Nanobody mutations at an interface with a ferredoxin

The target was the ferredoxin subunit of the naphthalene 1,2-dioxygenase system.

Target sequence: MDWIKVASAQELSNDEAKTVNVAGRGIALYRIDDEFFATDGMCTHATALLSEGYVEDGCVECPLHQGRFDIRTGKAMCAPVTVDLRIHPVKREGDDIYVLSPASE

Starting nanobody, numbered sequentially along its chain: EVQLVESGGGLVQAGGSLRLSCAASGFTISDYWVGWYRQAPGKQRVVVASIDPGGGTSYANSVKGRFTISRDNAKNTVYLQMNSLKPEDTAVYYCARLEARGGFLSRSWGQGTQVTVSS

Nothing was measured in a laboratory: the structures and the effects of the mutations were all computed predictions.

1. The first mutant combined G102E and F104Y in the binder's CDR3. Gly102 had made a backbone-to-backbone hydrogen bond with target Gly26, while Phe104 lay against target Thr19, Asn21, Arg25 and Gly26. The pair was predicted to impair binding, so the starting design remained the current lead. No reliable binding geometry emerged, and the cost of the new charge could not be separated from that of the added hydroxyl.

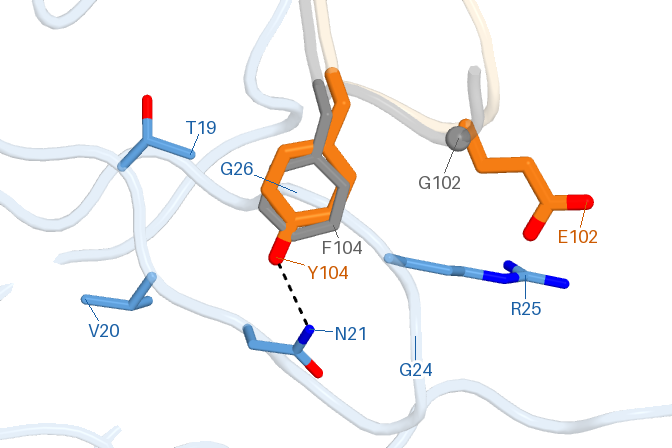
G102E and F104Y near target Thr19, Asn21, Arg25 and Gly26, with old side chains in gray, new ones in orange and target residues in blue. In every panel, a dashed line is a polar contact in that particular model; the text follows the consensus of the predictions, so the two can differ.

2. G102F placed an aromatic ring on the CDR3 glycine whose backbone bonded to target Gly26. This mutation was predicted to impair binding and was dropped. The mutant's position on the target was uncertain, but a rigid, bulky hydrophobic group may have been hard to accommodate beside the paired backbones.

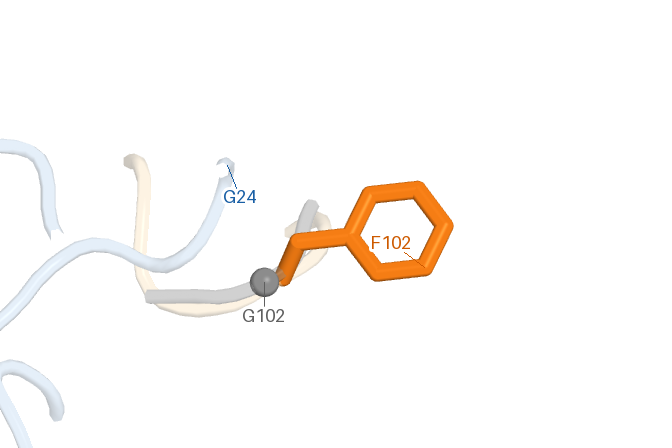
G102F beside target Gly24.

3. Y59N in CDR2 came together with R107G in CDR3. Tyr59 had shared a main-chain hydrogen bond with target Leu64, and Arg107 had formed a salt bridge with target Glu52. Together the mutations were predicted to impair binding severely, leaving no well-defined complex. Glycine cannot make the salt bridge, whereas asparagine retains the backbone groups needed for the hydrogen bond. That made R107G a plausible cause, although neither mutation was tested alone.

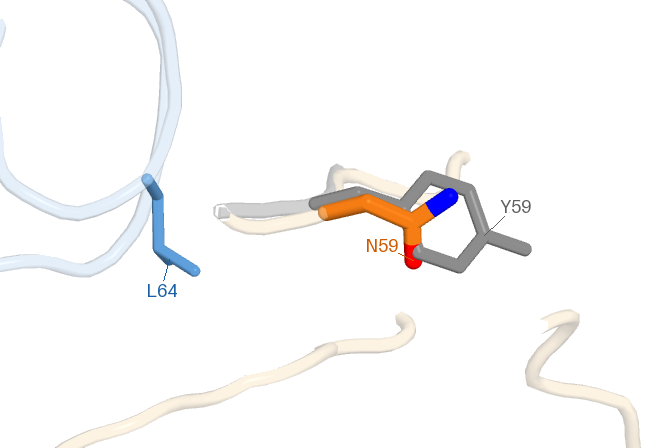
Y59N near target Leu64, with the mutant superimposed on the current lead's pose.

4. F104Q exchanged the CDR3 ring that covered target Thr19, Asn21, Arg25 and Gly26 for a flexible amide. Binding was predicted to be greatly impaired, and the new contacts could not be assigned. Even polar residues offer carbon atoms and flat peptide groups for a ring to rest on, and glutamine probably matched that surface poorly.

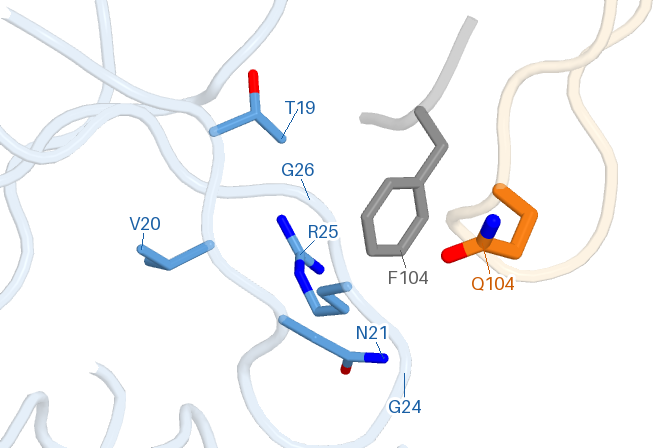
F104Q overlaid on the current lead's pose, near target Thr19, Asn21, Arg25 and Gly26.

5. G103D added an acidic side chain where the CDR3 glycine had only grazed target Thr19, Gly26, Gly41, Met42 and Leu49. It was predicted to impair binding sharply. Without a dependable structure the reason remained an inference: glycine may have fitted a space too tight for a carboxylate, or allowed a bend that the loop needed.

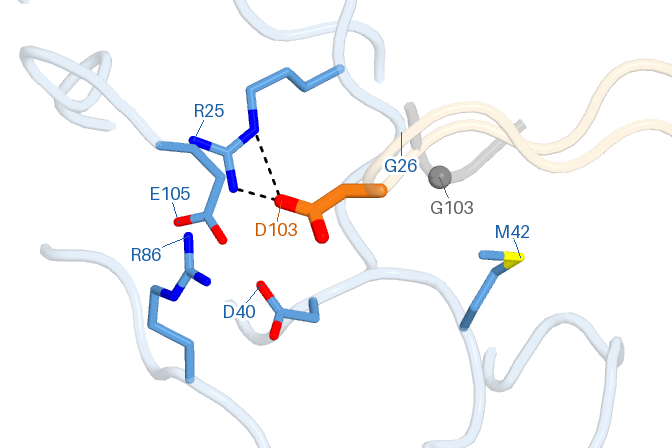
G103D among target Arg25, Gly26, Asp40, Met42, Arg86 and Glu105.

6. S58H and G103Y enlarged two small binder residues. Ser58 in CDR2 had rested against target Leu64, and Gly103 had lightly brushed the target around Gly26 and Met42. The double mutant was predicted to impair binding and could not be placed with confidence. Crowding at position 103 would agree with the aspartate result, but the histidine could also have contributed.

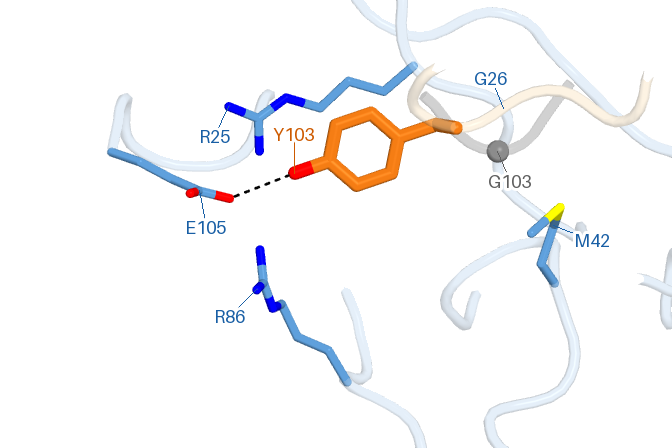
G103Y with target Arg25, Gly26, Met42, Arg86 and Glu105.

7. T28S removed a methyl group from a CDR1 residue that had no persistent contact with the target. Predicted binding was essentially unchanged, and the current lead was kept. Ser28 likewise stayed out of the interface, which probably explained the tolerance. Elsewhere, binder Phe104 gained a contact with target Gly24, to no evident benefit.

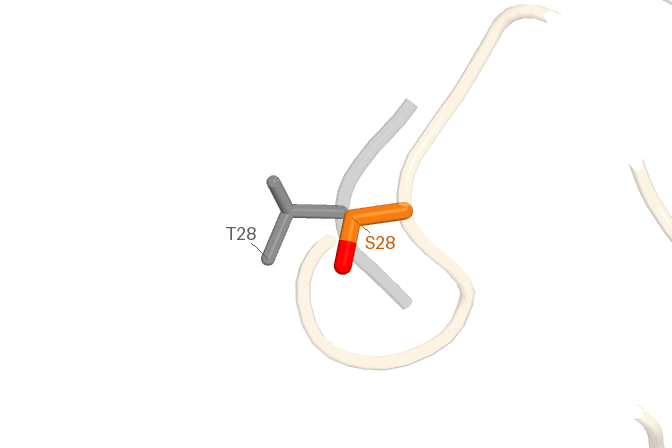
T28S, with no target residue near enough to be drawn.

8. A100L lengthened a CDR3 side chain that had only just reached target Met42 and Thr47. The mutation was predicted to impair binding heavily, and it yielded no trustworthy arrangement of the two proteins. Leucine's long, branched side chain may have needed more room than this site offered.

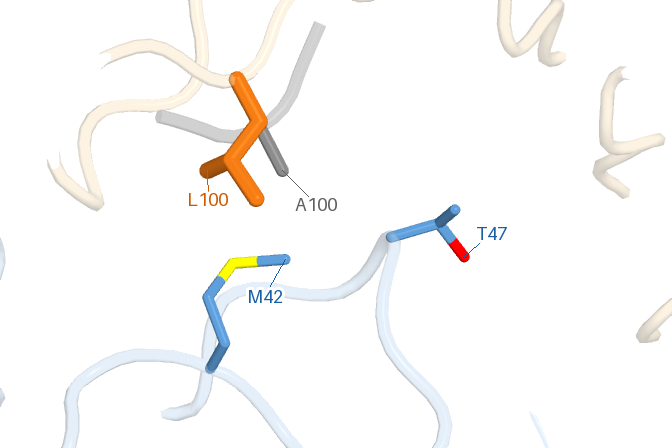
A100L beside target Met42 and Thr47.

9. A100P replaced the same alanine, at the edge of target Met42 and Thr47, with proline. This was predicted to improve binding, and the mutant became the current lead. Pro100 made a fuller contact with target Thr47. Its compact ring probably supplied nonpolar surface without leucine's reach, and may also have steadied CDR3 by restricting the backbone.

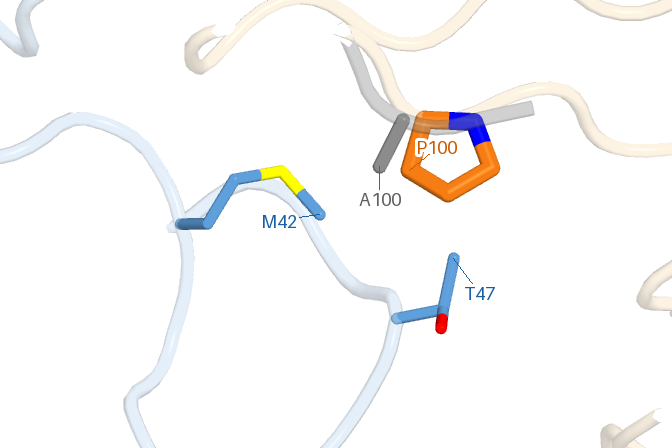
A100P beside target Met42 and Thr47.

10. With Pro100 carried forward, F104L put an aliphatic side chain in place of the ring lying across target Thr19, Asn21, Arg25 and Gly26. A large impairment of binding was predicted, with no secure placement of the binder. Since both leucine and glutamine fared badly, this patch seemed to favor a broad, flat ring, with hydrophobicity alone being insufficient.

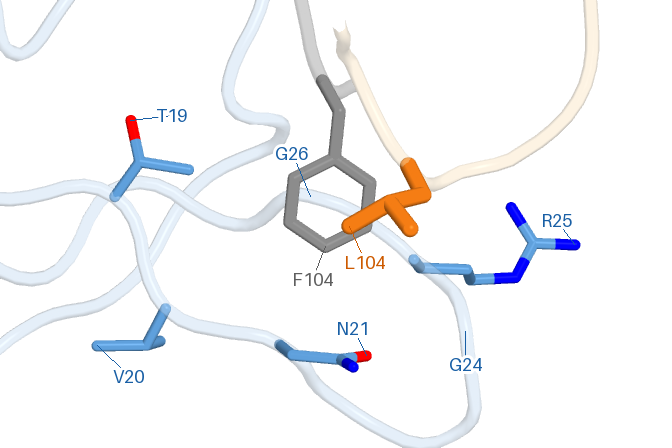
F104L near target Thr19, Asn21, Arg25 and Gly26.

11. S58A deleted the hydroxyl of the CDR2 serine that touched target Leu64. It was predicted to leave binding about the same and was not adopted. Ala58 still met that leucine, suggesting that the contact owed little to the hydroxyl.

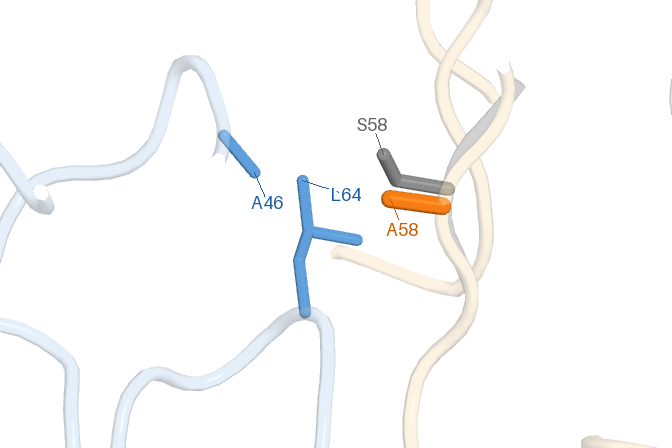
S58A near target Ala46 and Leu64.

12. W33D swapped a large CDR1 aromatic residue for a short acidic one. In the current lead, Trp33 had both pressed against target Thr47 and hydrogen-bonded to it. The swap was predicted to improve binding, so Asp33 joined Pro100 in the current lead. Aspartate kept both kinds of contact, and the contacts alone therefore did not explain the gain. A compact carboxylate may have been a better partner for the threonine than the bulky indole.

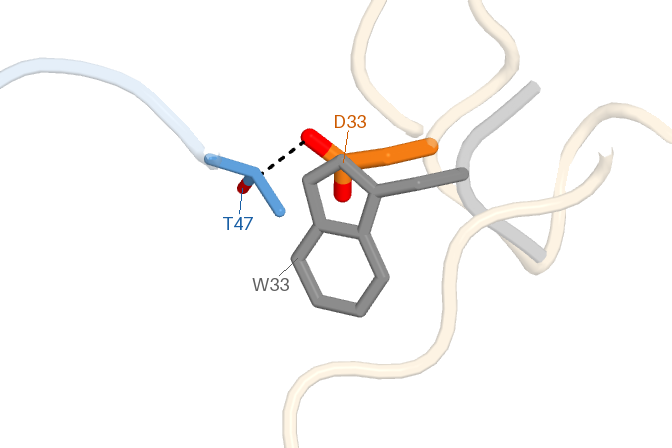
W33D beside target Thr47.

13. S50G in CDR2 was paired with L105D in CDR3. Ser50 had made marginal contact with target Leu64, while Leu105 sat against target Leu49. The combination was predicted to impair binding strongly, and its interface could not be defined. Forcing a charge against a leucine was a likely penalty, although extra flexibility from Gly50 could not be excluded.

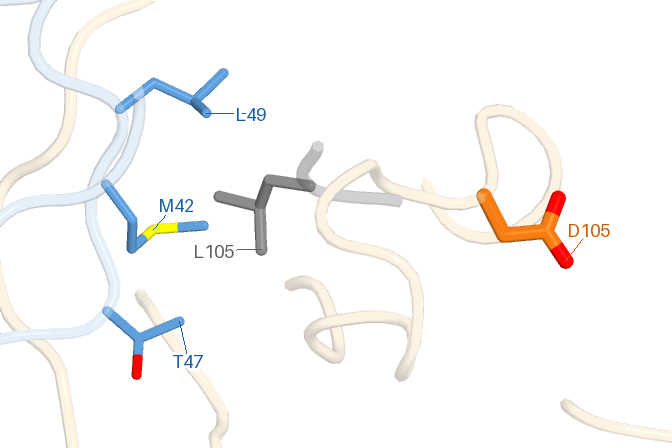
L105D superimposed on the current lead's pose, with target Met42, Thr47 and Leu49.

14. S58A was tried again, now alongside Asp33, with the binder's serine still resting on target Leu64. No appreciable change in binding was predicted, and serine was retained. Alanine once more preserved the leucine contact, so the hydroxyl appeared dispensable in both backgrounds.

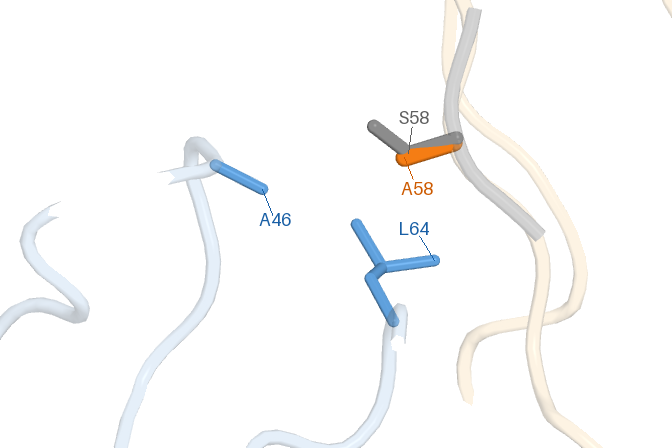
S58A in the Asp33 background, near target Ala46 and Leu64.

15. I29V shortened a CDR1 side chain that made no consistent contact with the target. The predicted effect on binding was neutral, leaving the current lead in place. Val29 did not engage the target either, and so conservative a change probably left the loop's shape intact.

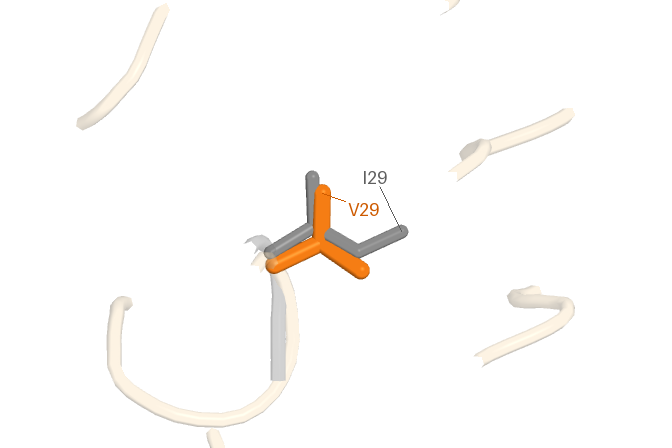
I29V, with no target residue within drawing distance.

16. S58N and G102E altered CDR2 and CDR3 together. Ser58 had leaned on target Leu64, and Gly102 had bonded to the backbone of target Gly26. The two mutations were predicted to improve binding, and both entered the current lead. Asn58 kept the contact with target Leu64, reached target Ala46 and formed a hydrogen bond with target His45, while Glu102 preserved the backbone bond. The new contacts of the amide offered a plausible explanation, but neither mutation was isolated. The tolerance of Glu102 here also cast suspicion on F104Y in the first mutant, although the backgrounds differed.

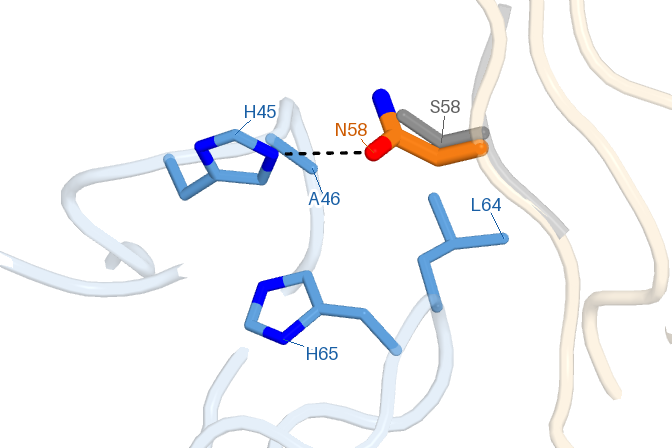
S58N among target His45, Ala46, Leu64 and His65.

17. D33K reversed the charge of the CDR1 residue that touched target Thr47 and hydrogen-bonded to it. Lysine was predicted to impair binding, so aspartate stayed. Lys33 retained both interactions, which left the loss unexplained by contacts. Its positive charge, or the cost of ordering a long flexible chain, may have suited the site less well.

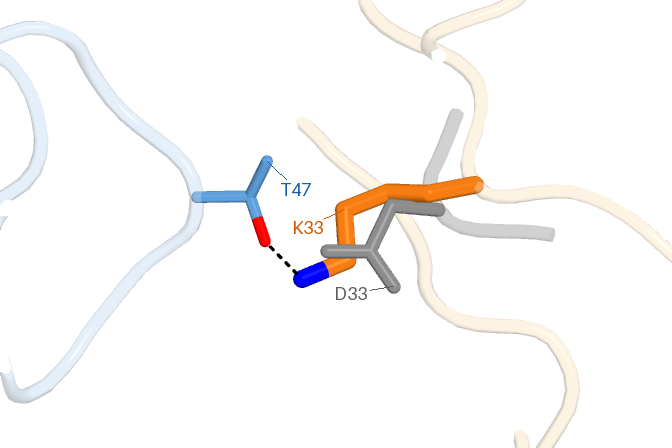
D33K beside target Thr47.

The best design of the series was mutant 16, which carried W33D, S58N, A100P and G102E. It was predicted to bind far better than the starting nanobody, and its interface was modelled with confidence.

Final sequence: EVQLVESGGGLVQAGGSLRLSCAASGFTISDYDVGWYRQAPGKQRVVVASIDPGGGTNYANSVKGRFTISRDNAKNTVYLQMNSLKPEDTAVYYCARLEPREGFLSRSWGQGTQVTVSS

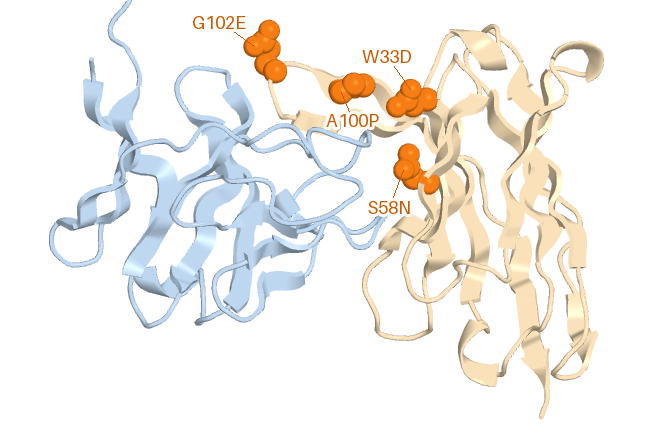
The final complex, with the target in pale blue, the binder in pale orange and the side chains that differ from the start as orange spheres.

The predictions favored a binder that surrounded target Thr47 with a short hydrogen-bonding aspartate at position 33, a leucine at 98 and a compact proline at 100. Near target Leu64 they favored Asn58, tested only together with Glu102, which also reached target His45 and Ala46. Binder Val47 lay against target Pro63 and Leu64, the backbone of binder Tyr59 bonded to that same leucine, and binder Asn61 bonded to target Gln66. Val47, Asn61 and Leu98 were never varied, so their importance was inferred from contacts alone.

Further along CDR3, the predictions favored a backbone at 102 able to pair with target Gly26, glycine at 103, and phenylalanine at 104 across target Thr19, Asn21, Arg25 and Gly26. Hydrophobic Leu105 met target Met42 and Leu49, and basic Arg107 paired with target Glu52, although these two binder residues were changed only in double mutants. The substitutions to avoid, by these predictions, were lysine at 33, leucine at 100, phenylalanine at 102, charge or probably bulk at 103, and a nonaromatic residue at 104. Conservative changes at 28 and 29, outside the interface, offered no predicted gain.